User: The target is the bacterial ribonuclease VapC: MKQVFADTAYWIALTNPFDQHHAAAVEASSSLGQVRLITTDAVLTEFLNALADSGVNIRALAIRTVETILNNPMVKVLPQSRASFNSAFALYKARPDKGYSLTDCLSMTVMRKHRLSLVLTSDRHFEQEGFVALMLTRPRR

The starting minibinder is: VSSSLAGQIIRIFYDILFFNMSDDELEEYLEKNFGPNFLNFLTFLSERLGVSPEEIERVIKDISSASSDEAKRKIMLRFIRRLRRARAQ

Modelled complex:
Amino acid sequence: MKQVFADTAYWIALTNPFDQHHAAAVEASSSLGQVRLITTDAVLTEFLNALADSGVNIRALAIRTVETILNNPMVKVLPQSRASFNSAFALYKARPDKGYSLTDCLSMTVMRKHRLSLVLTSDRHFEQEGFVALMLTRPRR
Amino acid sequence: VSSSLAGQIIRIFYDILFFNMSDDELEEYLEKNFGPNFLNFLTFLSERLGVSPEEIERVIKDISSASSDEAKRKIMLRFIRRLRRARAQ
């Protein structure tokens, strides 16, 4: 079964119709067919933190979204370990000229470990490391 | 699978917008979130509610013609309130 990584930008864009990348997130999702999604605890942490202080309704949206993700058997949420932290931090140190967050580095090292090339994201940092950012390709007219 | 999951997540926002938010909470939400990408939101509503293309085009024209961000938000707010009332029968 095809495996695709899902980044924080995807989850944020999907949950907010006013997000400039919402349409791209929806289109990329519908284009994929049968896939297993890979994401991480760090991505979900970043998502929850981004929505934490936007009022009770948006906080409830974030909670229900993460519950839906955690309960879907086609989504694998990888835990952070000392090993995954160390791998992410090694990449963080190796790219002093890039603005990659540690969460970006964790996602990228997880993708390399699992031999993933496709990522649901609008973040150009993934393209800089040779991944295919599925929300940055425009659909044909 | 990813399409089904995306639909489930989008449904959560729809449920909150139409069934959990008060009119005051909806107005506050739009003050914080309404922006130049309002077309994405109109497309979301059209797909979920079957709003006619003609009605969507009218709302787009009205919002685009409005002189301030506040005026644009009020047009969107009135539209959403109308849709909520229509669904209540």

All structures and effects on binding here are computed, reflecting a prediction model's judgment of the interface rather than any measurement.

What does Phe44Tyr do? The binder's Phe44 rests against target Pro17.

Reply: It is predicted to be beneficial and becomes the best design so far. Tyr44 keeps no steady target contact, but binder Tyr14 now meets target Pro17 and binder Phe38 meets target Phe18, so the gain may be indirect.

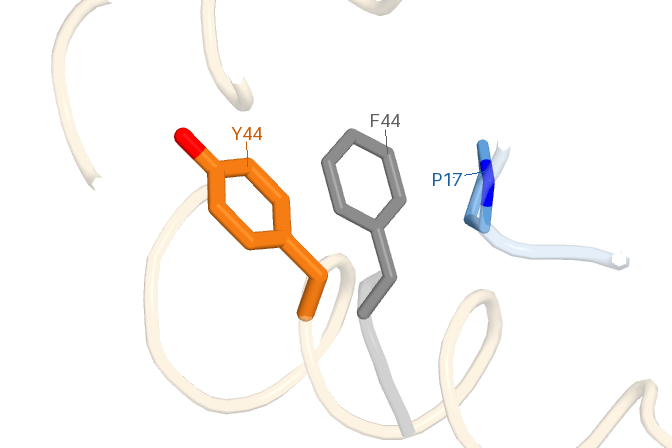
Phe44Tyr beside target Pro17, with the old side chain gray, the new one orange and target residues blue. Dashes in these pictures mark polar contacts in a single prediction; only those that persist from model to model count as bonds in the text.

User: With Tyr44 kept, what about Met76Ala? Met76 only grazes target Phe18.

Reply: This mutant is predicted to bind much more weakly. Ala76 is clear of the target, while binder Tyr29 and Leu30 lose contacts. Methionine may support those interface residues from within the binder.

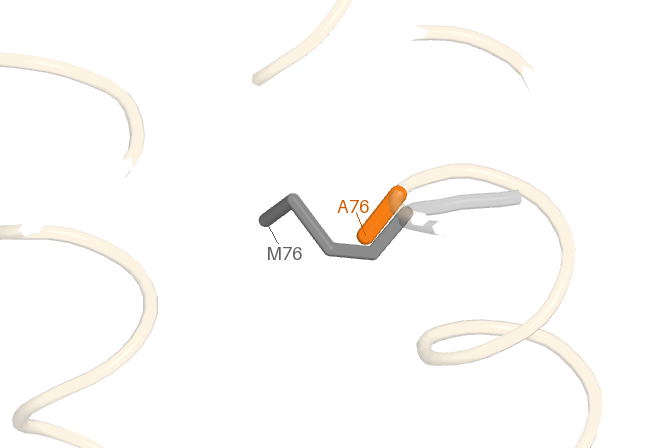
Met76Ala, with the old binder overlaid on the new pose.

User: Binder Phe34 lies in a loop against target Phe18. How does Phe34Ile fare?

Reply: The calculation strongly disfavors it. Ile34 has no lasting target contact, and binder Leu30 also leaves Phe18. The shorter, branched side chain probably cannot replace the ring in this hydrophobic cluster.

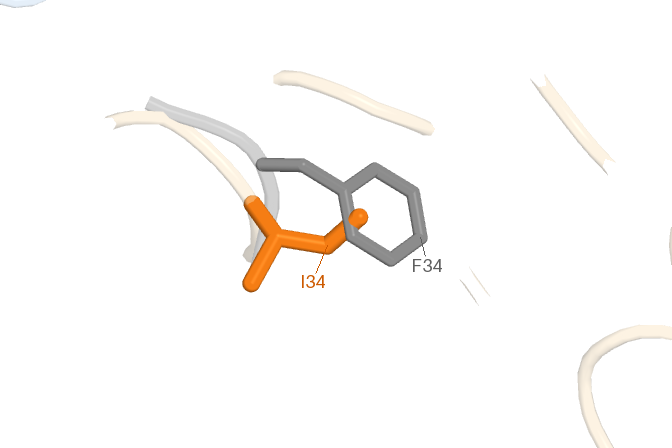
Phe34Ile, with the old binder overlaid on the new pose.

User: And Tyr29Leu? Tyr29 hydrogen-bonds to target Asn16 and sits against target Phe18 and Ile58.

Reply: It ranks far lower. Leu29 merely brushes Phe18, and binder Phe34 and Phe38 lose that residue. Tyrosine likely suits this spot by offering both a broad ring and a hydroxyl.

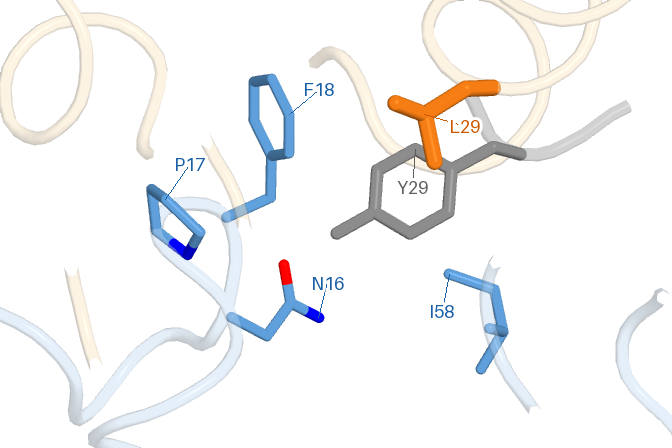
Tyr29Leu with target Asn16, Pro17, Phe18 and Ile58.

User: Binder Asn40 touches target His22 and Ala23. What happens with Asn40Arg?

Reply: Much weaker binding is predicted. Arg40 keeps Ala23 but not His22, and binder Phe38 loses target Phe18. The long, charged side chain may fit this patch poorly.

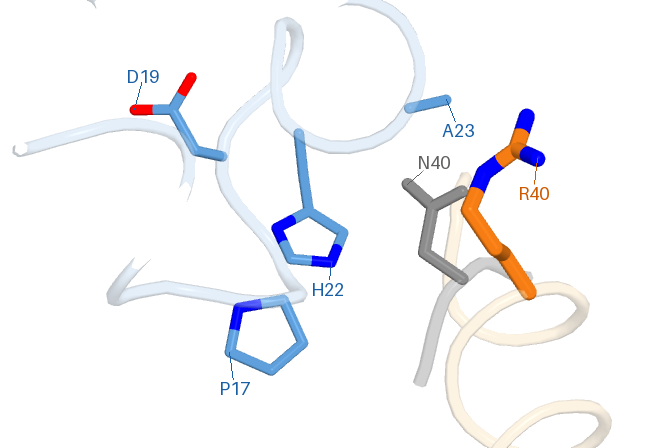
Asn40Arg with target Pro17, Asp19, His22 and Ala23.

User: What about Asn40Thr, at that same contact with His22 and Ala23?

Reply: It ranks lower, though less severely. Thr40 holds neither target residue. Together, the two swaps suggest that asparagine's particular length and shape matter here.

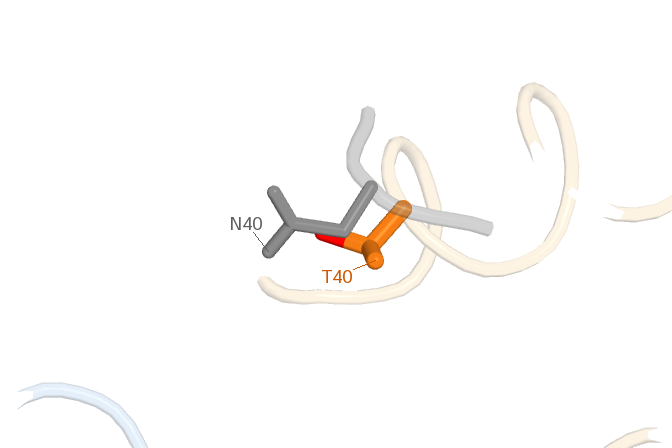
Asn40Thr, with the old binder overlaid on the new pose.

User: Binder Leu5 nestles against target Trp11 and Asn72. How does Leu5Phe do?

Reply: The swap is predicted to be strongly deleterious. Phe5 keeps both partners and adds target Thr68, Ile69 and Val75, yet binder Ile9 loses Trp11 and binder Asp15 loses its salt bridge to target Arg64. The bigger ring may displace the first helix, costing more than it adds.

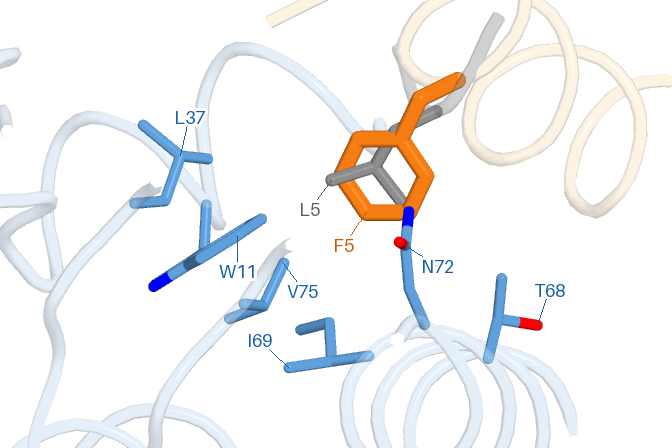
Leu5Phe with target Trp11, Leu37, Thr68, Ile69, Asn72 and Val75.

User: What of Ile16His? Ile16 contacts target Asn57 and Leu61.

Reply: This mutant is predicted to bind far worse. His16 touches the same residues, but the Arg64 salt bridge disappears and binder Phe13 loses target Pro17. A polar ring is probably a poor match for Leu61 and may shift the helix.

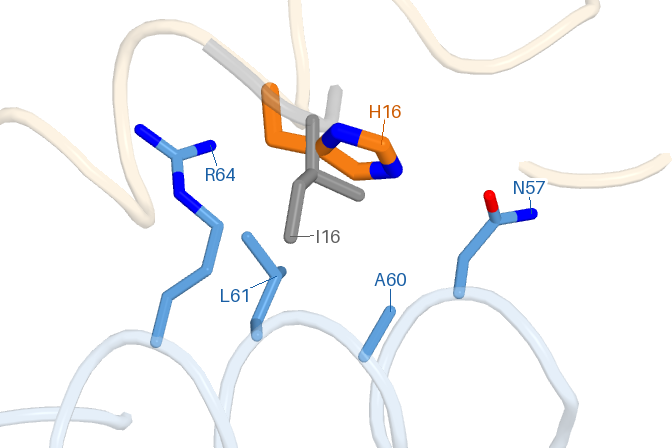
Ile16His with target Asn57, Ala60, Leu61 and Arg64.

User: Binder Lys32 just skims target Ser54. What does Lys32Arg do?

Reply: It is predicted to bind more tightly, and the best design so far now carries both Tyr44 and Arg32. Arg32 also only skims Ser54, so the contacts do not explain the gain.

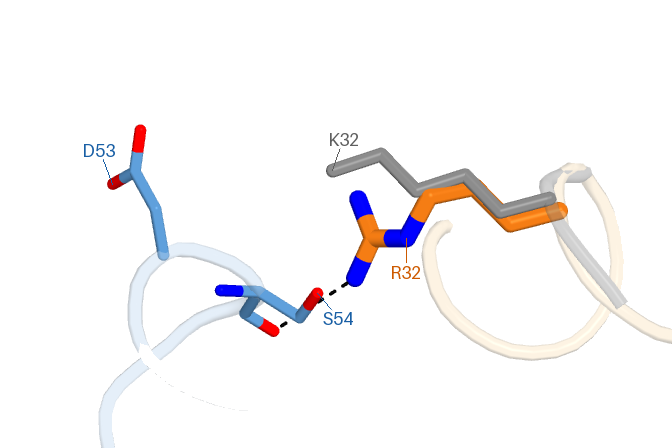
Lys32Arg with target Asp53 and Ser54.

User: On that design, how does Leu5Asn fare, at the contact with target Trp11 and Asn72?

Reply: It ranks far lower, and the model cannot place the binder with confidence, so no new contacts can be trusted. Considering phenylalanine too, this site seems to need a nonpolar side chain of about leucine's size.

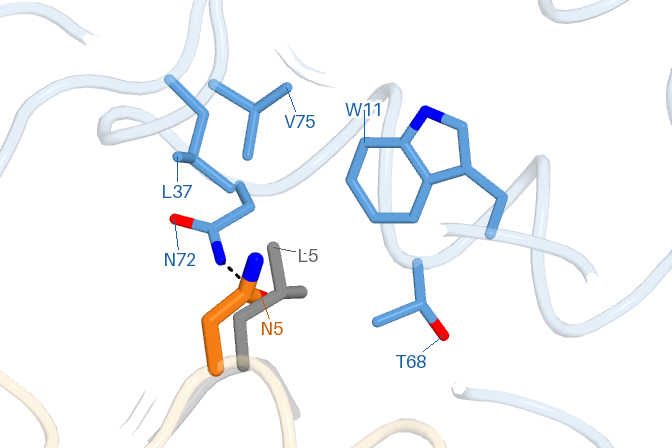
Leu5Asn with target Trp11, Leu37, Thr68, Asn72 and Val75.

User: And Asp15Glu? Asp15 forms the salt bridge with target Arg64.

Reply: The swap is predicted to be neutral, so Asp15 stays. Glu15 makes the same bridge, perhaps because the flexible arginine accommodates either length of acid.

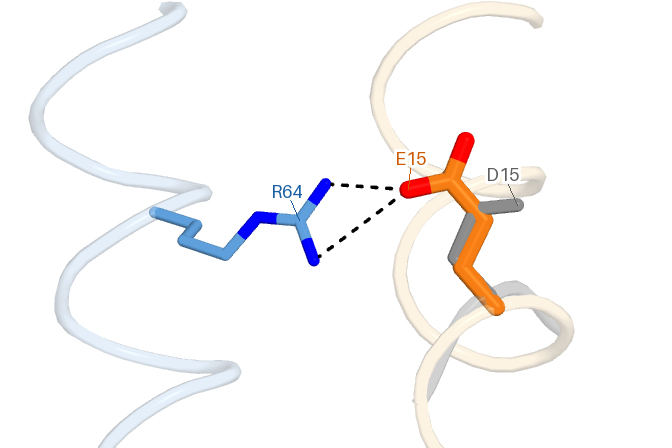
Asp15Glu with target Arg64.

User: Binder Ile10 leans on target Leu14 and His22. What happens with Ile10Gln?

Reply: It is strongly disfavored by the calculation. Gln10 loses Leu14 and scarcely reaches His22, while binder Asn37 and Asn40 lose contacts too. An amide likely cannot reproduce isoleucine's hydrophobic packing.

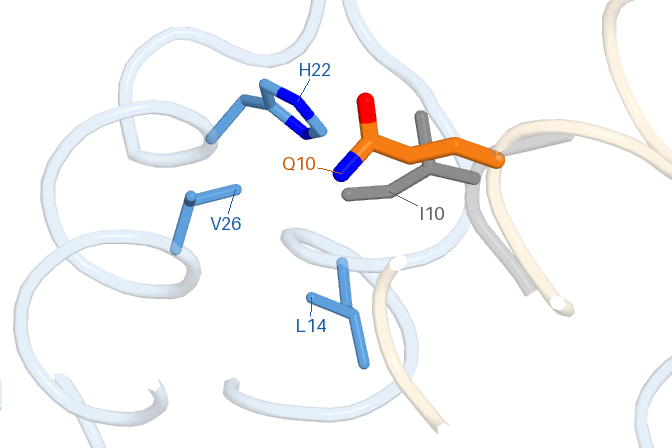
Ile10Gln with target Leu14, His22 and Val26.

User: What about Phe41Tyr? Phe41 sits against target Pro17 and Phe18.

Reply: The mutant is predicted to bind much more weakly. Tyr41 has no steady hold on the target, and binder Leu30 loses Phe18. The added hydroxyl may be hard to accommodate in this nonpolar cluster, although the same swap is favored at position 44.

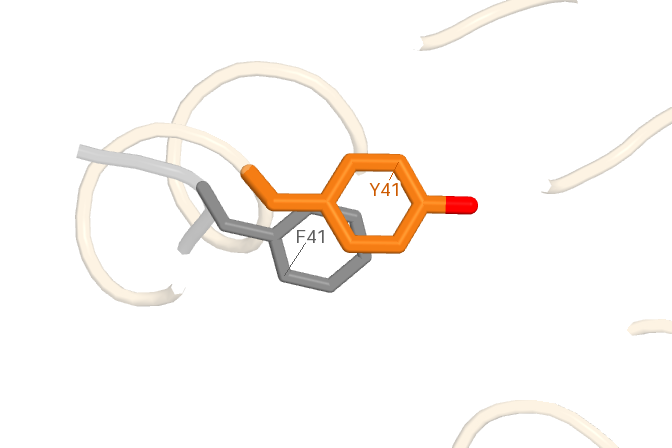
Phe41Tyr, with the old binder overlaid on the new pose.

User: How does Ile10Asn do, where isoleucine meets target Leu14 and His22?

Reply: It ranks far lower. Asn10 makes only glancing contact with target Leu14, His22 and Val26. Both amides fare badly, which points to a need for nonpolar bulk.

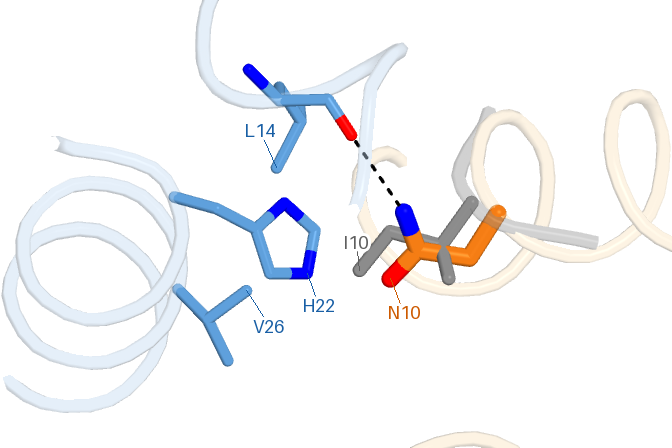
Ile10Asn with target Leu14, His22 and Val26.

User: Binder Asn20 lightly touches target Asn57. What does Asn20Val do?

Reply: The calculation disfavors it heavily. Val20 grazes target Asn57 and Arg64, the salt bridge from binder Asp15 is lost, and binder Phe34 leaves target Phe18. Branched valine may distort the end of the first helix.

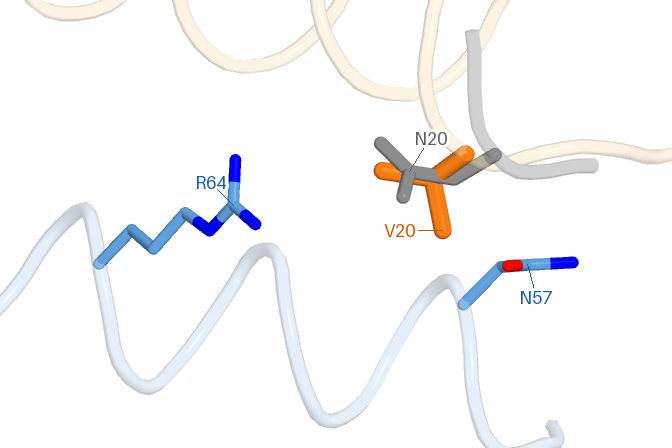
Asn20Val with target Asn57 and Arg64.

User: And Glu25Asn? Glu25 hydrogen-bonds to target Asn57.

Reply: Binding is predicted to be far worse. Asn25 only brushes target Val56 and Asn57, without the hydrogen bond. It probably lacks the reach, though losing the charge may also matter.

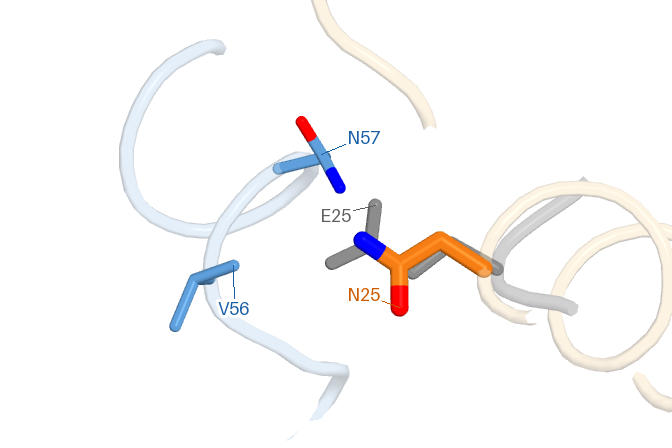
Glu25Asn with target Val56 and Asn57.

User: Binder Leu30 rests on target Phe18. How does Leu30Phe fare?

Reply: It ranks lower. Phe30 still touches Phe18, but binder Phe38 loses that contact and binder Asn33 loses its hydrogen bond to target Asn16. The larger ring may crowd its neighbors.

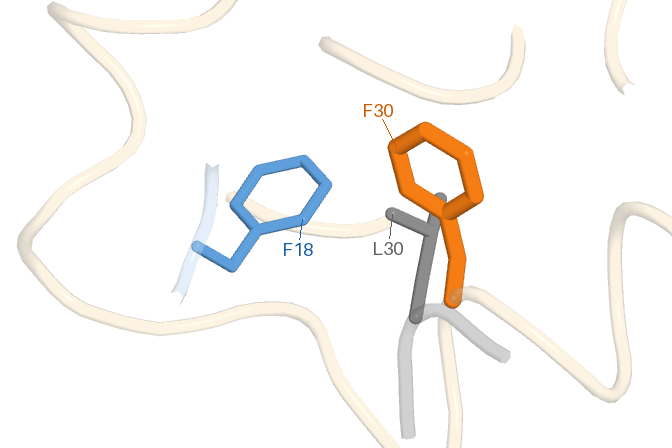
Leu30Phe with target Phe18.

User: What about Phe41Asp, replacing the ring that meets target Pro17 and Phe18?

Reply: It is predicted to be strongly deleterious. Asp41 gives up both and instead touches and hydrogen-bonds to target His22, which binder Asn40 loses. As with tyrosine, a polar group seems unsuited to phenylalanine's place.

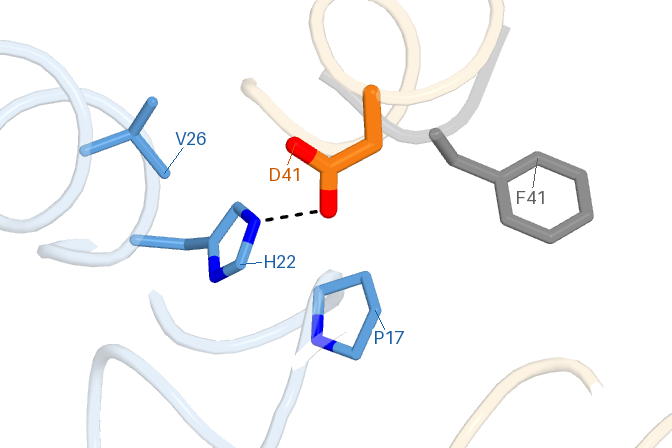
Phe41Asp with target Pro17, His22 and Val26, the old binder overlaid on the new pose.

User: And Leu30Pro, at the contact with target Phe18?

Reply: Much weaker binding is predicted. Pro30 has no stable target contact, and binder Tyr29 and Asn33 both lose their hydrogen bonds to target Asn16. Proline likely disrupts the second helix, whereas leucine appears to suit both the helix and the available space.

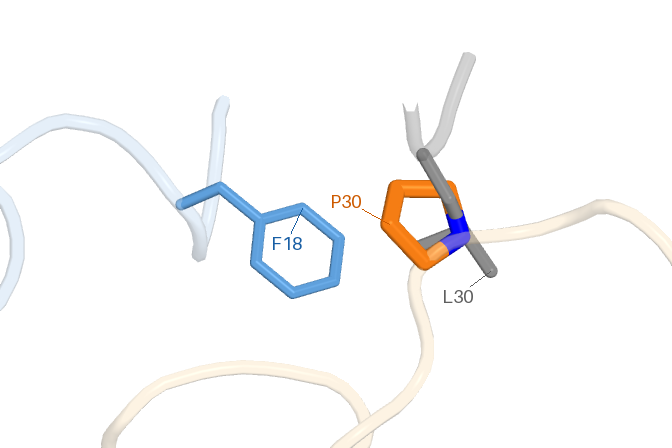
Leu30Pro with target Phe18.

User: Which design is best overall?

Reply: The one carrying Phe44Tyr + Lys32Arg. It ranks far higher than the start, with a confidently predicted interface, and its sequence is: VSSSLAGQIIRIFYDILFFNMSDDELEEYLERNFGPNFLNFLTYLSERLGVSPEEIERVIKDISSASSDEAKRKIMLRFIRRLRRARAQ

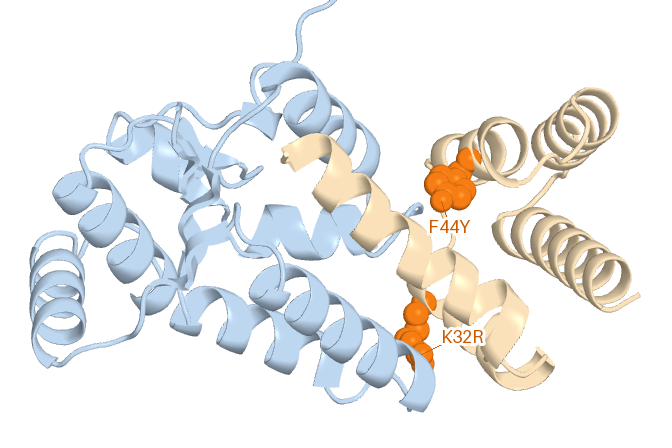
The final complex, with the target pale blue, the binder pale orange and side chains that differ from the start as orange spheres.

User: What does this target want from a binder?

Reply: The predictions favor closely fitted hydrophobic side chains in two areas. Along the binder's first helix, Leu5 meets target Trp11, Ile10 meets Leu14 and His22, and Ile16 meets Leu61. Binder Ile9, Ile12 and Phe13 also line this face, but are untested. Around target Pro17 and Phe18, the calculation prefers aromatic rings at binder positions 29, 34 and 41, with leucine at 30.

The favored polar contacts are the Tyr29 hydroxyl to target Asn16, Glu25 to target Asn57, either acid at 15 to target Arg64, and Asn40 beside target His22 and Ala23. Binder Asn20, Arg32, Tyr44 and Met76 are also preferred despite little or no target contact.

The predictions argue against polar groups at binder positions 5, 10, 16 and 41, extra bulk at 5 and 30, smaller side chains at 25, 29, 34 and 76, and proline at 30. Extra contacts at one position are no guarantee of a better predicted interface, since they can come with losses elsewhere.